# Reading the interface of a minibinder against a Leishmania cap methyltransferase

The starting design is an 87-residue helical minibinder that lies across a largely helical face of its target, the RrmJ-type SAM-dependent 2'-O-MTase domain of cap-specific mRNA (nucleoside-2'-O-)-methyltransferase 1 from Leishmania braziliensis. All structures and binding effects described here are computed, not measured.

Target sequence: QFSNRAGHKLLESMESTGVWMELSKLLCGKSRKRPRDFAFADVCGGPGAFSQALFKAGRKQGWRHLHGYGMTLAGVSGLDWYNSLLNSPQFTCTYGLDGTGDIFKLSNIDCLVSITKAAPMFLVVADGGFSVDFSVANYQETISSRIMYGQWLAALKLLRKGGCCVLKLFDTFSPLSRAVVYLSCFLYSRVHVAKPRHSRVVNSERYLVCVDFL

Starting binder: MTVLEKIERIKATDDREEALALLEEMAEDIFAMSPEEFAELQRELPIFLSNVPNPAQREQYRKILRASEPPDGEHIYETTNMPGYRN

Structure prediction before any mutation:
């Protein structure tokens, strides 16, 4: 059985920043008539570590109407969605309008929005990344910042009012990433940058956690 | 409008739909930039970010940045393999 280190980091970040509590309030403070569907989006999420963690945590919490929506790059080794997600009636994915899953195409982001069929997301998570090729290492900041921006924009287009996002940060706070953090402070009630407990001290890996989309 | 001009408008407007539309337009600009154009944007951004008009949000932003910095002045760019999206 494979370790889900990324899923653990996600859940830890959600716990330490109060996202988990916020989502529980949205679901538990409702009418006694019919529970609302809880939906999340997993952006750049292949092979699905975040979605697996969210489904596992949701089952433990008794969230019976949880549905996940995903987009990831098509045809890239190691990024294909787990079969358990593809075969689940609770998971729906797309590869965008052009079939590539490329987050750098607004039409693909809009396709992801459309497959939710106007169901607003309570949570958006994103775990986009890339392999570093030493021959192009000097462009790593450029690529990671653009991925970060695309995932962040996707969250803005997917989230319901009151929802949350948790997005992996890859760089050491390039100016664009700092601008994203700055702008988030106008778009959400609370903004955190969380370092997962299991990360090495010198590791720059962080999560941008935005709570209560205004 | 340039990306920097869009950021300045986003900072000035209280119209949420205008701000979100500008953020979407910025994505097309940013995704289309050459590495050289992007590097120029990155050099100019700190100037625009230094003029935060809302004091409470300015302090929140500064606290977040301080808490997130690498230890001891090191600005090591992480080069390890990451799960997820590949480009």
């Amino acid at each position: 059985q494979f370790s889900n280190r990324a899923g653990h980091k996600l859940l830890e970040s959600m716990e330490s920043t109060g996202v988990w509590m916020e989502l529980s309030k949205l679901l538990c403070g409702k009418s006694r008539k019919r529970p609302r569907d809880f939906a999340f989006a997993d952006v750049c999420g292949g092979p699905g570590a975040f979605s697996q963690a969210l489904f596992k945590a949701g089952r433990k919490q008794g969230w019976r109407h949880l549905h996940g929506y995903g987009m990831t790059l098509a045809g890239v080794s190691g990024l294909d969605w787990y079969n358990s997600l593809l075969n689940s009636p609770q998971f729906t994915c797309t590869y965008g309008l052009d079939g590539t899953g490329d987050i750098f195409k607004l039409s693909n982001i809009d396709c992801l929005v459309s497959i939710t069929k106007a169901a607003p997301m309570f949570l958006v998570v994103a775990d986009g990344g890339f392999s570093v090729d030493f021959s192009v290492a000097n462009y790593q900041e450029t690529i990671s910042s653009r991925i970060m921006y695309g995932q962040w924009l996707a969250a803005l287009k997917l989230l319901r009012k009151g929802g949350c996002c948790v997005l992996k940060l890859f760089d050491t706070f390039s100016p664009l990433s700092r601008a994203v953090v700055y702008l988030s402070c106008f778009l959400y009630s609370r903004v955190h940058v969380a370092k997962p407990r299991h990360s090495r001290v010198v590791n720059s890996e962080r999560y941008l956690v935005c709570v209560d989309f205004l | 409008m340039t990306v920097l001009e869009k950021i300045e408008r986003i900072k000035a407007t209280d119209d949420r739909e205008e701000a979100l539309a500008l953020l979407e337009e910025m994505a097309e600009d940013i995704f289309a930039m050459s590495p050289e154009e992007f590097a120029e944007l990155q050099r100019e951004l700190p100037i625009f970010l230094s003029n935060v008009p809302n004091p409470a949000q300015r302090e929140q932003y500064r606290k977040i940045l301080r808490a997130s910095e690498p230890p001891d002045g090191e600005h090591i760019y992480e080069t390890t393999n990451m799960p997820g999206y590949r480009n």

Binder helix 2 runs along target R146, Y149 and L153. Helix 3 covers target P175 and L176, while helix 4 rests against target V181 and Y182. Helix 1 also reaches target Y182, and helix 5 and the tail extend to other parts of the surface.

Each step is compared with the reference, the best design so far, and its mutations are carried forward only if the variant scores above it.

## Helices 2 and 4

Step 1 makes L20V, and predicted binding is essentially unchanged. In helix 2, binder L20 rests on target L156, whereas the shorter valine only grazes target K157. The pose shifts and binder E24 settles against that lysine, which may offset the lost contact. The starting design remains the reference.

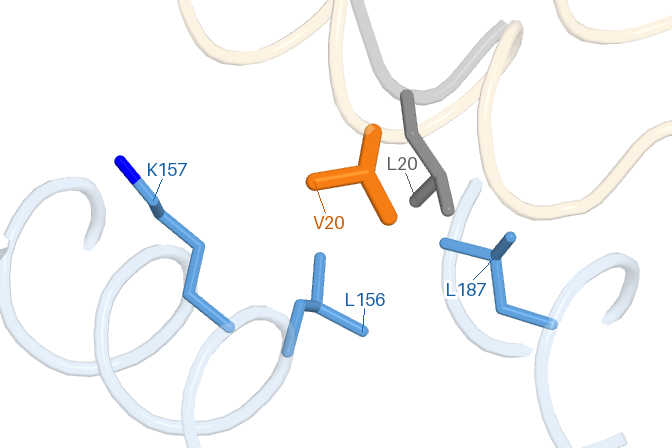
L20V, with the old side chain in gray, the new one in orange and target L156, K157 and L187 in blue. Throughout, dashed lines are the polar contacts of just the one model drawn; the discussion ignores those that don't recur across predictions.

Step 2, Y61I, scores level with the reference and is set aside. From helix 4, the tyrosine lies against target V181 and Y182 and hydrogen bonds to the backbone of target R178. Isoleucine cannot make that bond, but in a shifted pose it meets target Y182 and C185. Nonpolar bulk seems to be enough here.

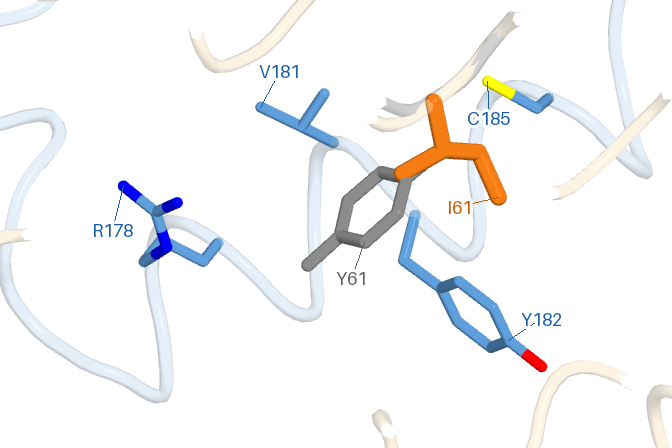
Y61I beside target R178, V181, Y182 and C185.

## The central helices and the C-terminal segment

Step 3 combines Q42L + N81F + M82K, and the modelled interaction stays about as strong. In helix 3, leucine gives up the glutamine's hydrogen bond to the backbone of target L176 and lies against target E141, P175 and L176. Binder position 81 makes no lasting contact with either side chain.

Binder K82 exchanges the methionine's contact with target F170 for hydrogen bonds to the backbones of target C44, G46 and D127. New hydrogen bonds need not bring a net gain, since polar groups must shed water to form them. None of these mutations is kept.

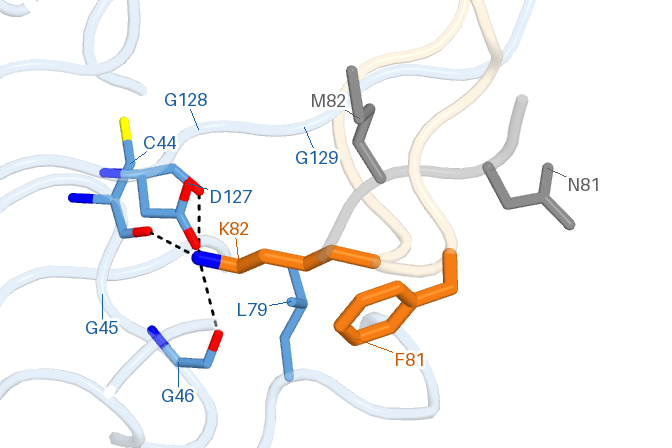
M82K and N81F with target C44, G45, G46, L79, D127, G128 and G129.

Step 4, F31L + Q42L + P53I, is far less likely to bind, by the model, and is dropped. In the reference, binder F31 fits among target F104, R146 and G150, binder Q42 sits on target P175, and binder P53, in a loop, brushes target Y182. The variant cannot be placed reliably, so its contacts are unknown.

Q42L was tolerated in step 3, which points toward the other mutations. Leucine may fill the aromatic ring's site poorly, or removing proline may loosen the loop, but this step cannot separate the two.

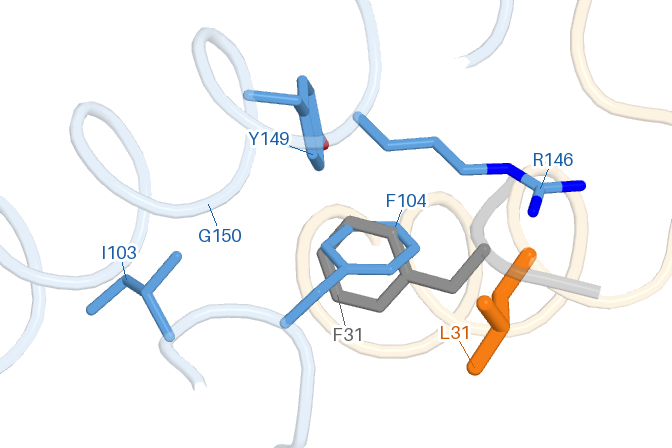
F31L with target I103, F104, R146, Y149 and G150.

Step 5 introduces P35E + Q57K + T79F, and predicted binding is improved. Where the helix 3 proline hardly reached target R146, glutamate forms a salt bridge with it and a hydrogen bond to target T142. Binder K57 leans on target F186, as the glutamine did.

In helix 5, T79 only skimmed target V132. The phenylalanine sits elsewhere in the shifted pose, against target C185, V191 and V193, and its backbone hydrogen bonds to that of target V191. Covering this nonpolar patch is a plausible benefit, though no mutation can be credited alone. All three enter the new reference.

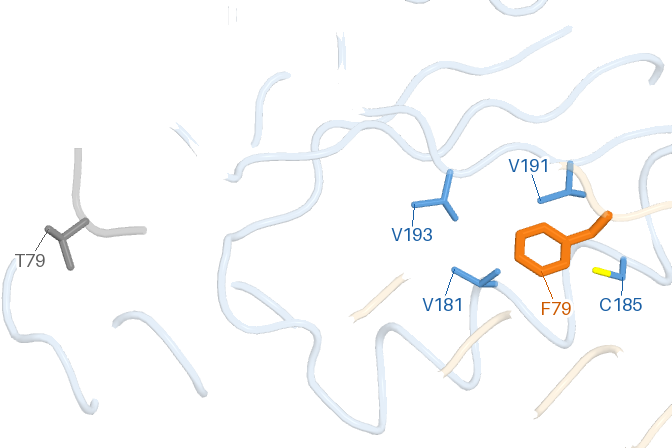
T79F near target V181, C185, V191 and V193, with the old binder laid onto the new pose.

## Around target F186, L187 and the adjoining strand

With A19Q, step 6 gives a better predicted binder, which becomes the reference. The helix 2 alanine had no persistent contact, and glutamine only just reaches target L187, which hardly explains the gain. The effect may be indirect, because in helix 1 binder I7 now meets target L183 and binder K11 meets target Y182 and F186.

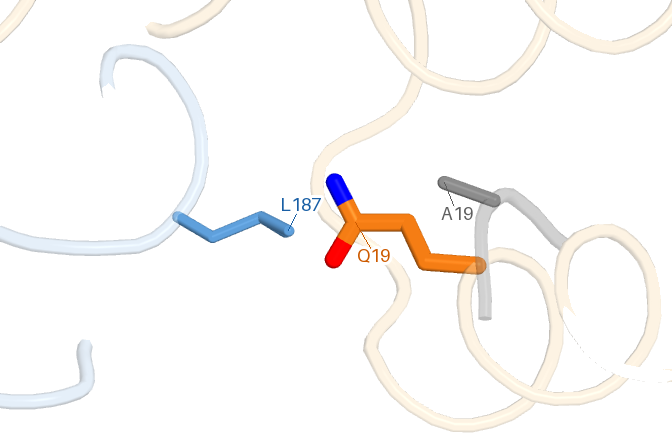
A19Q next to target L187.

Step 7 tries G84S and leaves predicted binding about where it was. The glycine in the binder's tail has no stable partner, and serine makes only glancing contact with target F186. A small side chain at this fringe appears to matter little, and the reference keeps glycine.

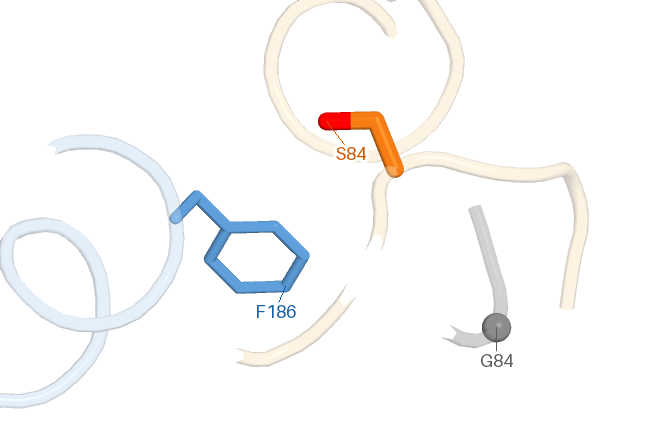
G84S and target F186, with the old binder superimposed on the new pose.

Step 8, I76V + E78F + Y85L, scores about the same as the reference and is not adopted. Valine keeps the isoleucine's contact with target H192 but loses target S16 and A194. Phenylalanine lies against target R190 and H192, giving up the glutamate's salt bridge to the arginine. Leucine loses the tyrosine's contact with target F186. Such tolerance suggests that these C-terminal contacts contribute little, although new hydrogen bonds elsewhere could be compensating.

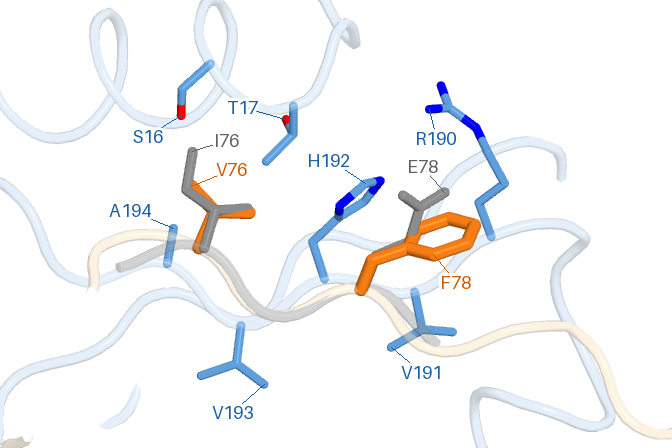
I76V and E78F with target S16, T17 and R190 through A194.

## Along the target helix bearing R146

Step 9 restores proline with E35P, and the modelled interaction is neither clearly stronger nor weaker. The salt bridge to target R146 and the hydrogen bond to target T142 both disappear. They seem dispensable in this background, perhaps because water competes for them. That hints that the gain in step 5 owed more to Q57K, T79F or both. The reference retains E35.

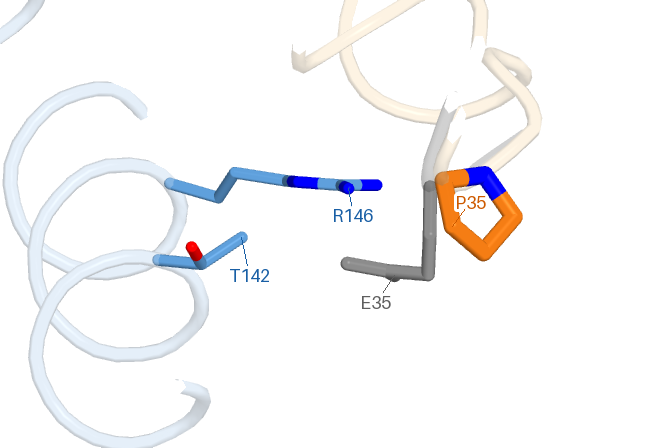
E35P beside target T142 and R146.

In step 10, E24N + F38G + Y85V, predicted binding is sharply reduced, and the variant is discarded. Binder E24 lay against target L153 and formed a salt bridge with target K157, while asparagine offers only a hydrogen bond to the lysine. Glycine removes the ring that binder F38 placed against target R146 and L176. Valine at binder position 85 loses target F186, and the binder adopts a different pose.

F38G is a reasonable suspect, since glycine both leaves a gap and destabilizes helices, and losing the tail contact was tolerated in step 8. Its effect is not isolated, however.

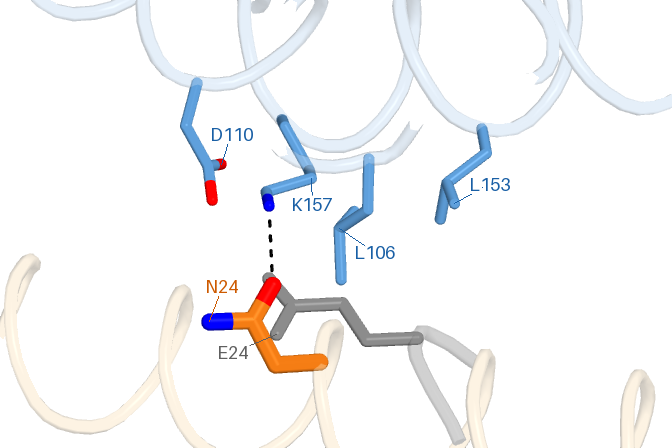
E24N with target L106, D110, L153 and K157.

Step 11, I10L + I30F + A67E, yields a poorer predicted binder, so the reference stands. Leucine engages target L183 more fully than isoleucine did. Binder F30 keeps the contacts of I30 with target R146, Y149 and L176, and its backbone adds a hydrogen bond to the arginine. Binder E67 loses the alanine's contact with target V193, and its backbone hydrogen bond moves from target R206 to K195.

These local contacts do not clearly explain the decline. The pose shifts and binder I7 and K11 lose their contacts with target L183, Y182 and F186, so one possibility is that the new side chains are accommodated at the expense of helix 1.

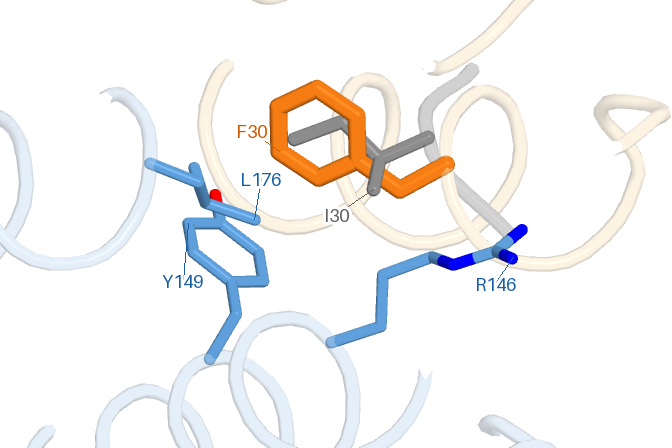
I30F against target R146, Y149 and L176.

## The target surface from S174 to F186

Step 12 makes K11A, and the modelled interaction gets stronger. The helix 1 lysine spanned target Y182 and F186, while alanine touches only the latter. As the pose shifts, binder I7 gains target Y182 and binder I10 gains target L183. A small, helix-favoring residue probably lets its nonpolar neighbors settle onto the target. This variant becomes the reference.

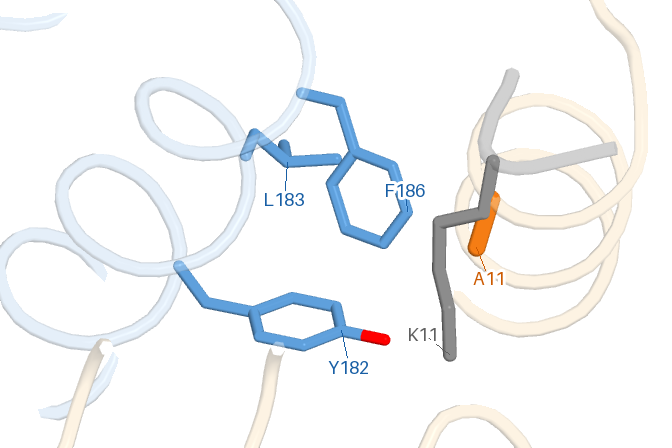
K11A with target Y182, L183 and F186.

Step 13, L49Q, scores below the reference and is rejected. The helix 3 leucine nestles among target R178, A179 and Y182, but glutamine holds no consistent contact and the pose shifts. The side chains are similar in size, so the likely problem is polarity: an amide is a poor substitute for hydrocarbon against a methyl group and an aromatic ring.

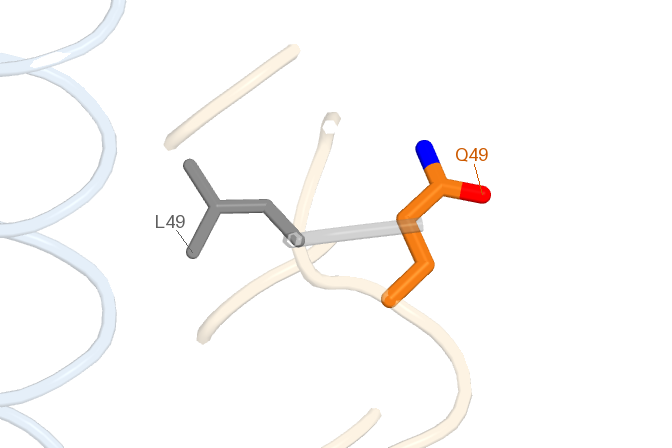
L49Q, with the old binder laid onto the new pose and no target residue close enough to draw.

Step 14 tests Q42H, with no appreciable change in predicted binding. Glutamine hydrogen bonds to target S174 and the backbone of target L176, while histidine keeps only the contact with target P175. Leucine also preserved that contact in step 3, so covering the proline may matter more than the hydrogen bonds. The reference keeps Q42.

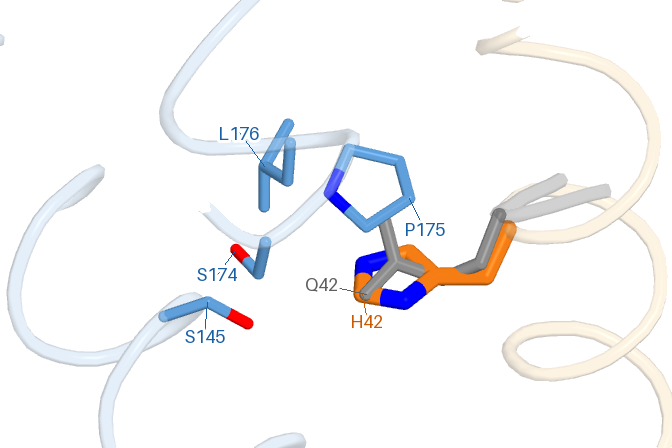
Q42H near target S145, S174, P175 and L176.

## The whole interface

The best design is the variant from step 12, carrying K11A + A19Q + P35E + Q57K + T79F. It is a far better predicted binder than the start, and its interface is modelled with confidence.

Final binder: MTVLEKIERIAATDDREEQLALLEEMAEDIFAMSEEEFAELQRELPIFLSNVPNPAKREQYRKILRASEPPDGEHIYEFTNMPGYRN

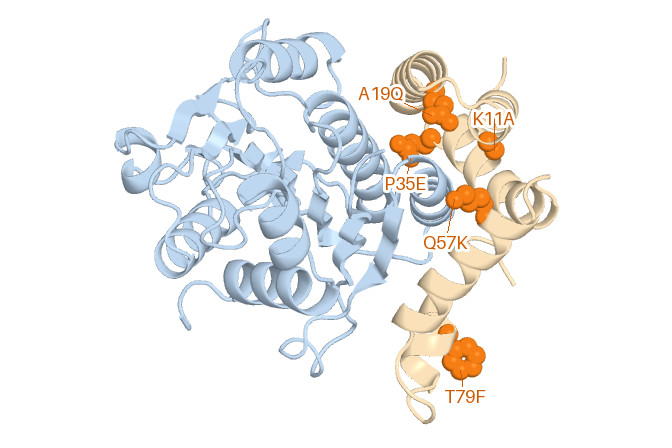
The final complex, with the target in pale blue, the binder in pale orange and side chains that differ from the start as orange spheres.

The predictions favor a binder that covers the target's helices with well-fitted nonpolar side chains. The clearest case is leucine at binder position 49, against target R178, A179 and Y182. Aromatic F31 and F38, with I30 beside them, surround target R146 and appear worth preserving, although that evidence comes from combined mutations. The same caution applies to the salt bridge between binder E24 and target K157.

Near target F186 and L187, the model prefers alanine to lysine at binder position 11 and glutamine to alanine at position 19. Binder K57 and F79 are supported only as part of a group, and F79 has no steady contact in the final complex. Binder positions 20, 35, 42 and 61 and much of the C-terminal segment tolerate the alternatives tried.

The predictions argue against a polar residue at binder position 49 and, less certainly, against shrinking the aromatics at 31 and 38 or enlarging position 30. They give little reason to add hydrogen bonds or salt bridges at the expense of close nonpolar fit.